Tuning a nanobody against a sigma-70 region 4 domain protein

The nanobody covers a mostly helical surface where nonpolar side chains lie among glutamates and lysines, and it also reaches the amino terminus of the target chain. This surface belongs to an RNA polymerase sigma-70 region 4 domain-containing protein from Campylobacterales. All structures and binding effects described here are predicted by computation rather than measured at the bench.

Target sequence (possibly one domain of the protein): MNYRKEVRSLIEKLVGDLKEEEALIEALKRKLTKKEFKVFVAQGNGLSKEDIAKEVRIELDRVEEVLKALKKKINQEKIKKELCE

Starting nanobody: QVQLVESGGGLVQAGDSLRLSCAASGRTSTILLVAWFRQAPGKEREFVAAIILFLDTTYYADSVRGRFTISKDNAKNTVNLRMNSLKSEDTAIYYCAATWNVDLRNYDEEENYKYWGQGTQVTVSS

In silico complex, binder last:
């Protein structure tokens, strides 16, 4: 899994350079909920929504809610500053 | 910087049980995947078991499945390998390895792991 690539795919407007992988992971863990981070990693590994629900142990209808929430959070300017150099 | 220290190795007889522990220190918040590898004399290092820390998903090599159990102890911040029904073929140096890179297809590849311990010897006499 490439964390920089996955974050870049969720950002609508990037105004800087993303942190290196290890520092980026730390920032994501600080800013996302545990559930959001688990879903982000599962999606980045190419799991279907059904497999994400199983792996993260949440209801299938909750997977889409979590994906929308994490994408919305990552696109906040304050959060993007924390993800960038 | 992450440091890994294995413990619990020793000399045992076939059929015995042994418990290995891997203690992590330093910048451990980025560690997401932990594995055990082993290297027998004259052989290449091989995968034994892995655990995805935030999912509790585990993987095992076929040669140890049903006999070994990988687990995590959040209170002690350790990853343990419980080895039951030990055989002489299990004689090896056991290494703890860790990474931030969760890869569901390559969890058994040495190249995926960023941090390595120094190893602990396990010797199983017949």

Residues are numbered sequentially along each chain, not by an antibody scheme. All three binding loops, CDR1, CDR2 and CDR3, meet the target. Each mutant is made from and compared with the parent sequence, the best design up to that point.

1. Trp100Arg replaces a CDR3 ring that rests against target Tyr3, Glu21 and Ile25, at a position whose backbone hydrogen-bonds to Tyr3. Predicted binding is weaker, and the parent stays. The mutant cannot be placed reliably, but arginine probably covers this patch less well than a ring, despite the nearby glutamates.

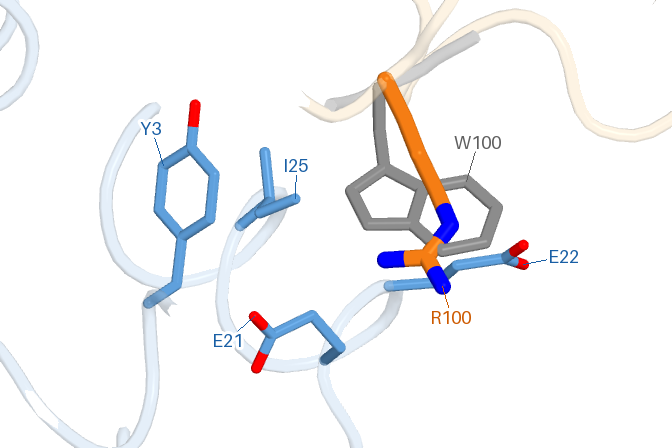
Trp100Arg, with the old side chain in gray, the new one in orange, and target Tyr3, Glu21, Glu22 and Ile25 in blue. In every panel, a dashed line is a polar contact in that particular model; the text counts only contacts that most of the models share.

2. Trp100Leu and Val102Leu change the same ring and a CDR3 valine that touches target Val41. The pair scores below the parent and is dropped. With no dependable model and two replacements, the loss cannot be assigned to either.

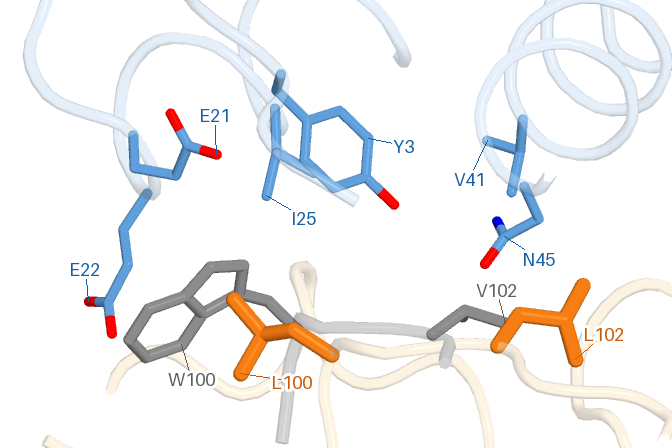
Trp100Leu and Val102Leu near target Tyr3, Ile25, Val41 and Asn45.

3. Trp100Tyr alters the ring beside target Tyr3, while Asp103Glu lengthens a residue that grazes target Asn45. Computed binding is about unchanged, and neither is kept. Tyr100 retains the backbone bond and meets target Glu22 and Ile25. Glu103 hydrogen-bonds to the backbone of target Met1, with no evident benefit.

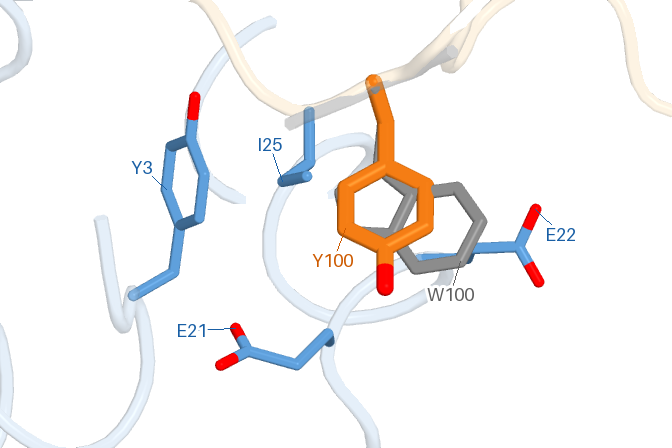
Trp100Tyr with target Tyr3, Glu21, Glu22 and Ile25.

4. Trp100Tyr now comes alone, on the same patch. It scores about level with the parent, which keeps tryptophan. Tyrosine preserves the backbone bond and lies against target Glu21, Glu22 and Ile25, and binder Lys114 gains a salt bridge to Glu22. One aromatic ring can apparently stand in for the other.

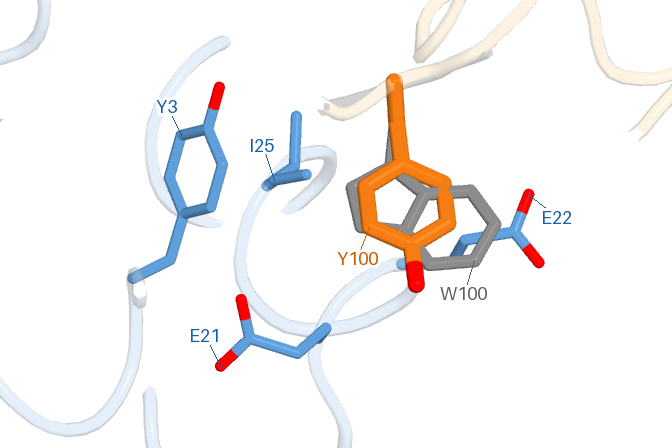
Trp100Tyr alone, beside target Tyr3, Glu21, Glu22 and Ile25.

5. Phe54Ile changes a CDR2 residue that touches target Lys38 and Val41 and hydrogen-bonds to Lys38 through its backbone. Predicted binding is stronger, and this mutant becomes the parent sequence. Ile54 loses that bond but sits against target Phe37 and Val41. A smaller, branched side chain may fit this nonpolar spot better.

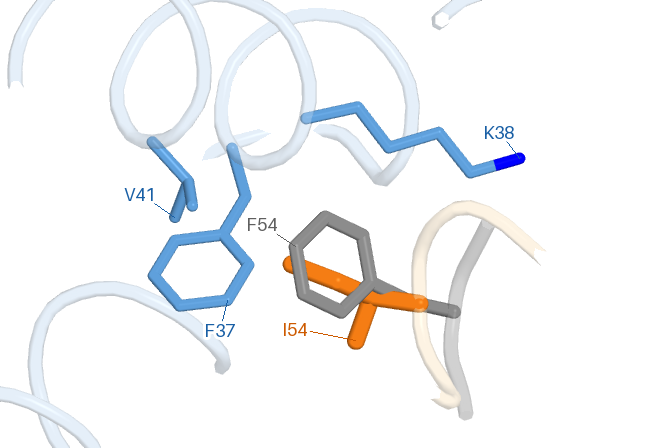
Phe54Ile with target Phe37, Lys38 and Val41.

6. Val102Pro replaces the valine on target Val41, whose backbone in this parent hydrogen-bonds to target Met1 and Asn45. The calculation strongly disfavors it, so valine stays. No reliable bound arrangement emerges. Proline lacks an amide hydrogen and restricts the backbone, which could disrupt those bonds.

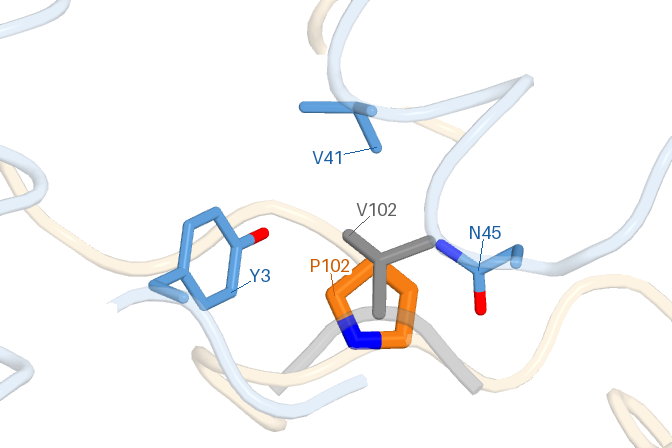
Val102Pro near target Tyr3, Val41 and Asn45.

7. Leu104Gly removes a CDR3 side chain lying against target Asn45 and Leu47, at a position with a backbone bond to Asn45. Computed binding goes down sharply, and the mutant is discarded. Its placement is uncertain, but glycine probably gives up nonpolar contact and loosens the loop.

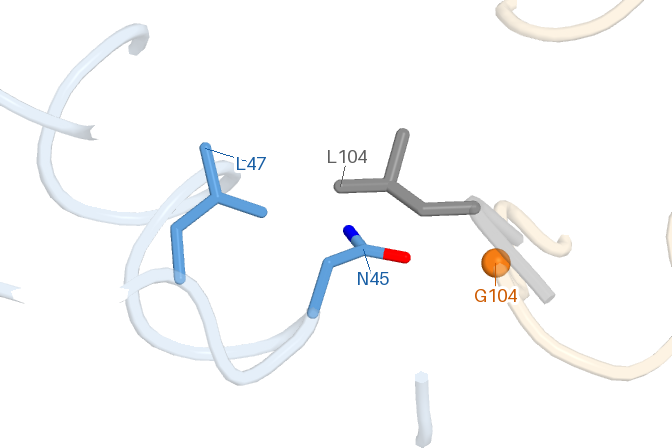
Leu104Gly beside target Asn45 and Leu47.

8. Thr30Asn changes a CDR1 residue that hydrogen-bonds to target Glu22 and touches both Glu22 and Glu26. The mutant is expected to be a weaker binder and is not kept. Asn30 still touches Glu22, but the hydrogen bond and Glu26 contact are gone, which may explain the decline.

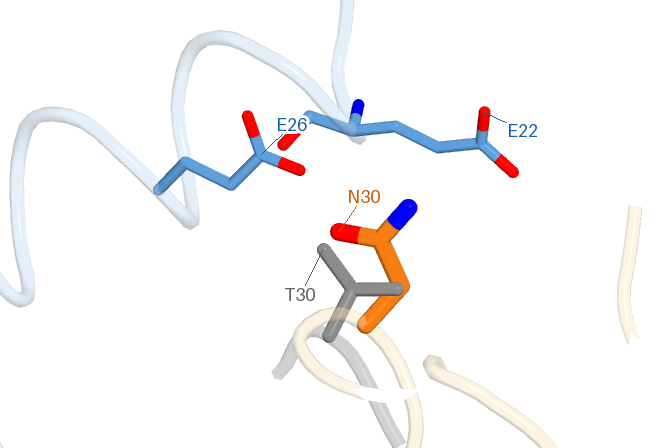
Thr30Asn with target Glu22 and Glu26.

9. Leu32Ile and Leu104Ile reshape two leucines, the first on target Phe37 and the second on target Asn45 and Leu47. The mutant scores far below the parent, so both leucines remain. Its contacts cannot be modelled with confidence. Branching nearer the backbone may fit poorly at either site or both.

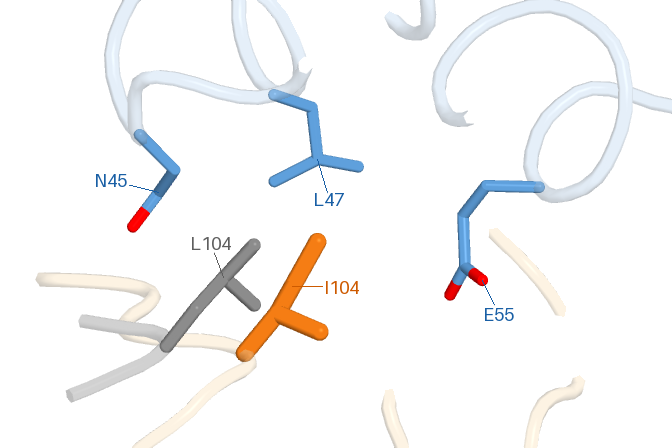
Leu104Ile near target Asn45, Leu47 and Glu55.

10. Asp56Tyr replaces a CDR2 residue that only brushes target Arg57. Predicted binding holds about steady, and the parent is retained. The ring now leans against Arg57, perhaps trading a weak charge attraction for contact of similar worth.

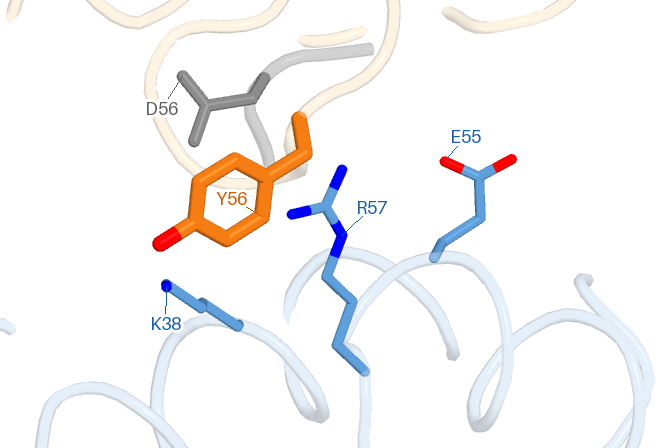
Asp56Tyr with target Lys38, Glu55 and Arg57.

11. Arg105Lys keeps the charge of a CDR3 residue in marginal contact with target Asn45. The calculation shows no clear preference, so arginine stays. Lysine makes no lasting target contact, suggesting that this position contributes little directly.

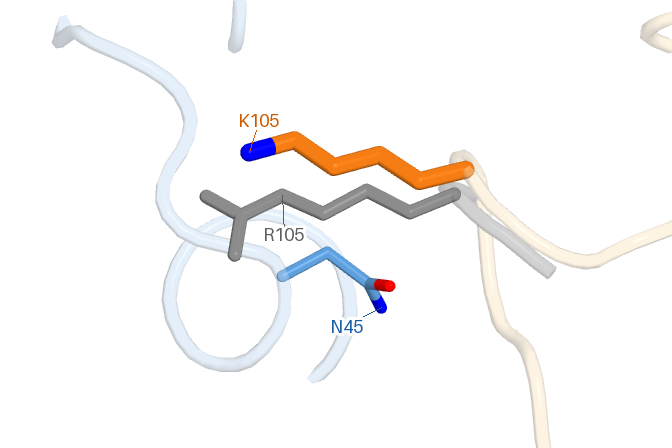
Arg105Lys near target Asn45.

12. Thr30Tyr and Trp100Tyr change the threonine on target Glu22 and Glu26 and the tryptophan, which in this parent touches target Glu22 and Ile25. Computed binding goes up greatly, and both replacements enter the parent sequence. Tyr30 loses the Glu22 hydrogen bond but spans target Glu22, Ile25 and Glu26, while Tyr100 covers target Tyr3, Glu21, Glu22 and Ile25. Elsewhere in the binder, Leu32 reaches Tyr3 and Ile25, Val102 gains a backbone bond to Tyr3, and Tyr115 loses its bond to Glu22. Fuller burial of the helix around Ile25 is a plausible cause. Trp100Tyr was neutral in an earlier parent, which points to Tyr30 or to the pairing, but Thr30Tyr is not tested alone.

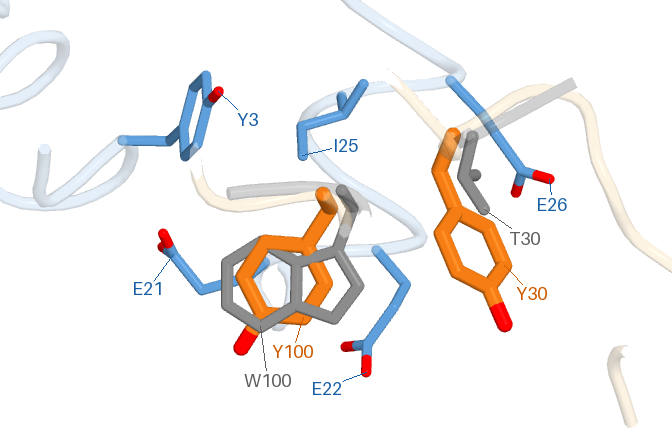
Thr30Tyr and Trp100Tyr with target Tyr3, Glu21, Glu22, Ile25 and Glu26.

13. Thr99Gly trims a CDR3 residue with no consistent target contact. The calculation favors it, and it is carried forward. Glycine makes no steady contact either, and binder Val102 loses its backbone bond to target Tyr3, so the contacts do not explain the gain. The loop may adopt its bound shape more easily.

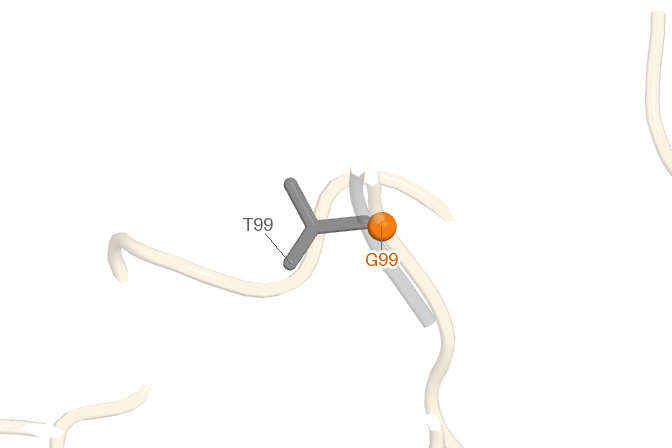
Thr99Gly, with no target residue near enough to be drawn.

14. Ile54Gly removes a side chain that now rests on target Phe37 and Lys38. Predicted binding is weaker, and isoleucine is kept. Gly54 scarcely reaches Lys38. Binder Leu55 gains contact with target Val41 but loses its backbone bond to target Arg57, and binder Asp56 forms a salt bridge with Lys38. These shifts apparently fail to make up for the lost packing.

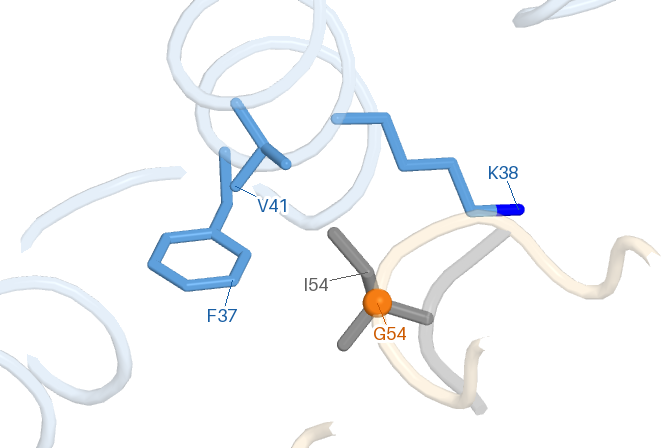
Ile54Gly with target Phe37, Lys38 and Val41.

15. Leu32Ile alters the leucine touching target Tyr3, Ile25 and Phe37, while Thr57Ile replaces a CDR2 residue hydrogen-bonded to target Glu55. This mutant is expected to be a much weaker binder and is set aside. Ile32 reaches only Phe37, and Ile57 touches Glu55 without bonding to it. Binder Leu55 loses its hold on target Glu55 and Arg57, and binder Val102 trades its bond to target Asn45 for simple contact. Either replacement could be responsible.

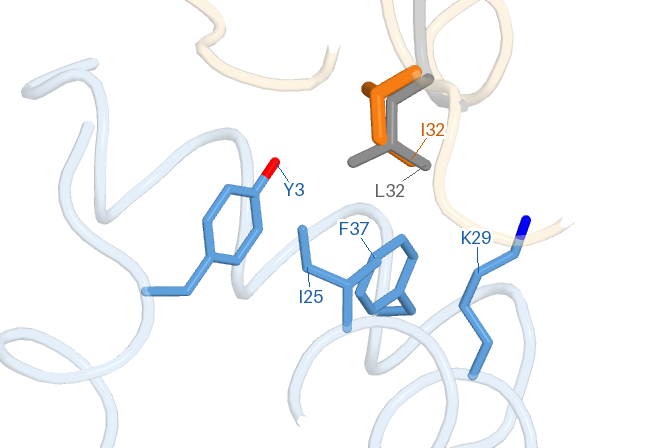
Leu32Ile with target Tyr3, Ile25, Lys29 and Phe37.

16. Val102Thr swaps a methyl group for a hydroxyl in the residue that touches target Val41 and bonds to target Met1 and Asn45. Computed binding goes down steeply, leaving the parent in place. Threonine keeps these contacts and adds a hydrogen bond to target Tyr3, so contacts alone do not explain the loss. Stripping water from the hydroxyl may cost more than the new bond returns.

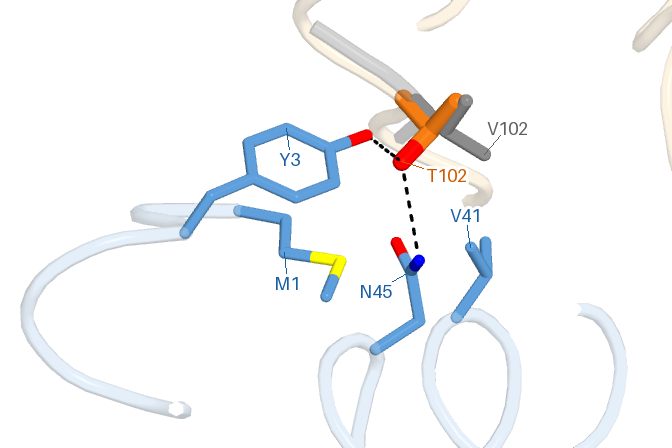
Val102Thr among target Met1, Tyr3, Val41 and Asn45.

17. Tyr30Lys and Thr57Val remove the ring spanning target Glu22, Ile25 and Glu26 and the hydroxyl bonded to target Glu55. The pair scores far below the parent and is dropped. No trustworthy complex is predicted. Loss of the ring, the hydroxyl or both may outweigh any attraction between lysine and the glutamates.

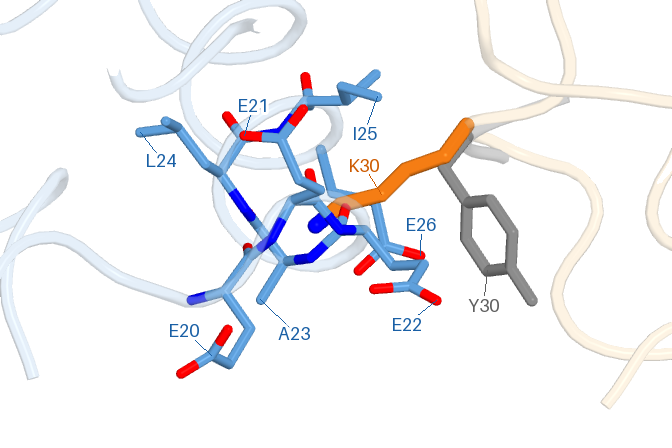
Tyr30Lys, laid onto the parent's pose, beside target residues Glu20 through Glu26.

The best design overall is mutant 13, which carries Thr30Tyr, Phe54Ile, Thr99Gly and Trp100Tyr. Its predicted binding is far stronger than that of the starting nanobody, and its interface is modelled with confidence.

Final nanobody: QVQLVESGGGLVQAGDSLRLSCAASGRTSYILLVAWFRQAPGKEREFVAAIILILDTTYYADSVRGRFTISKDNAKNTVNLRMNSLKSEDTAIYYCAAGYNVDLRNYDEEENYKYWGQGTQVTVSS

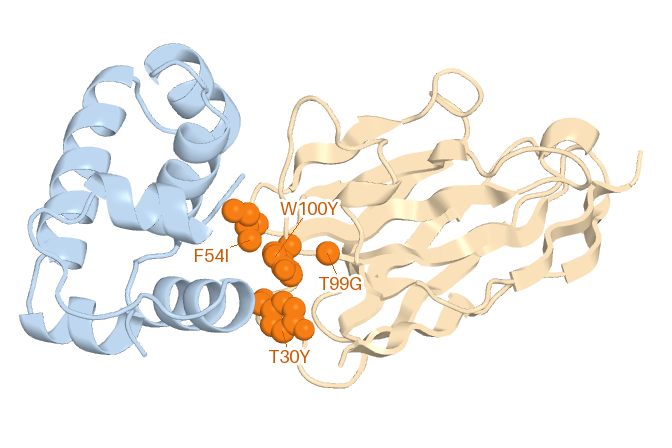
The final complex, with the target in pale blue, the nanobody in pale orange and side chains that differ from the start as orange spheres.

On this target, the predictions favor aromatic side chains at binder positions 30 and 100, best as paired tyrosines over target Glu22 and Ile25, with leucine at 32 reaching from Ile25 to Phe37. They also favor aliphatic residues along the adjoining surface: isoleucine at 54 on target Phe37, valine at 102 on target Val41, and leucine at 104 on target Asn45 and Leu47. Glycine is preferred to threonine at 99. Polar contacts complete the modelled interface, with binder Arg27 and Ser29 holding target Glu26, binder Lys114 pairing with target Glu22, binder Thr57 bonding to target Glu55, and the CDR3 backbone bonding to target Met1, Tyr3 and Asn45.

The predictions disfavor arginine at binder position 100, asparagine at 30, glycine at 54 or 104, and proline or threonine at 102. Leucine at 100 or 102, isoleucine at 32 or 104, lysine at 30 and nonpolar residues at 57 also warrant caution, although each appears only in a double mutant.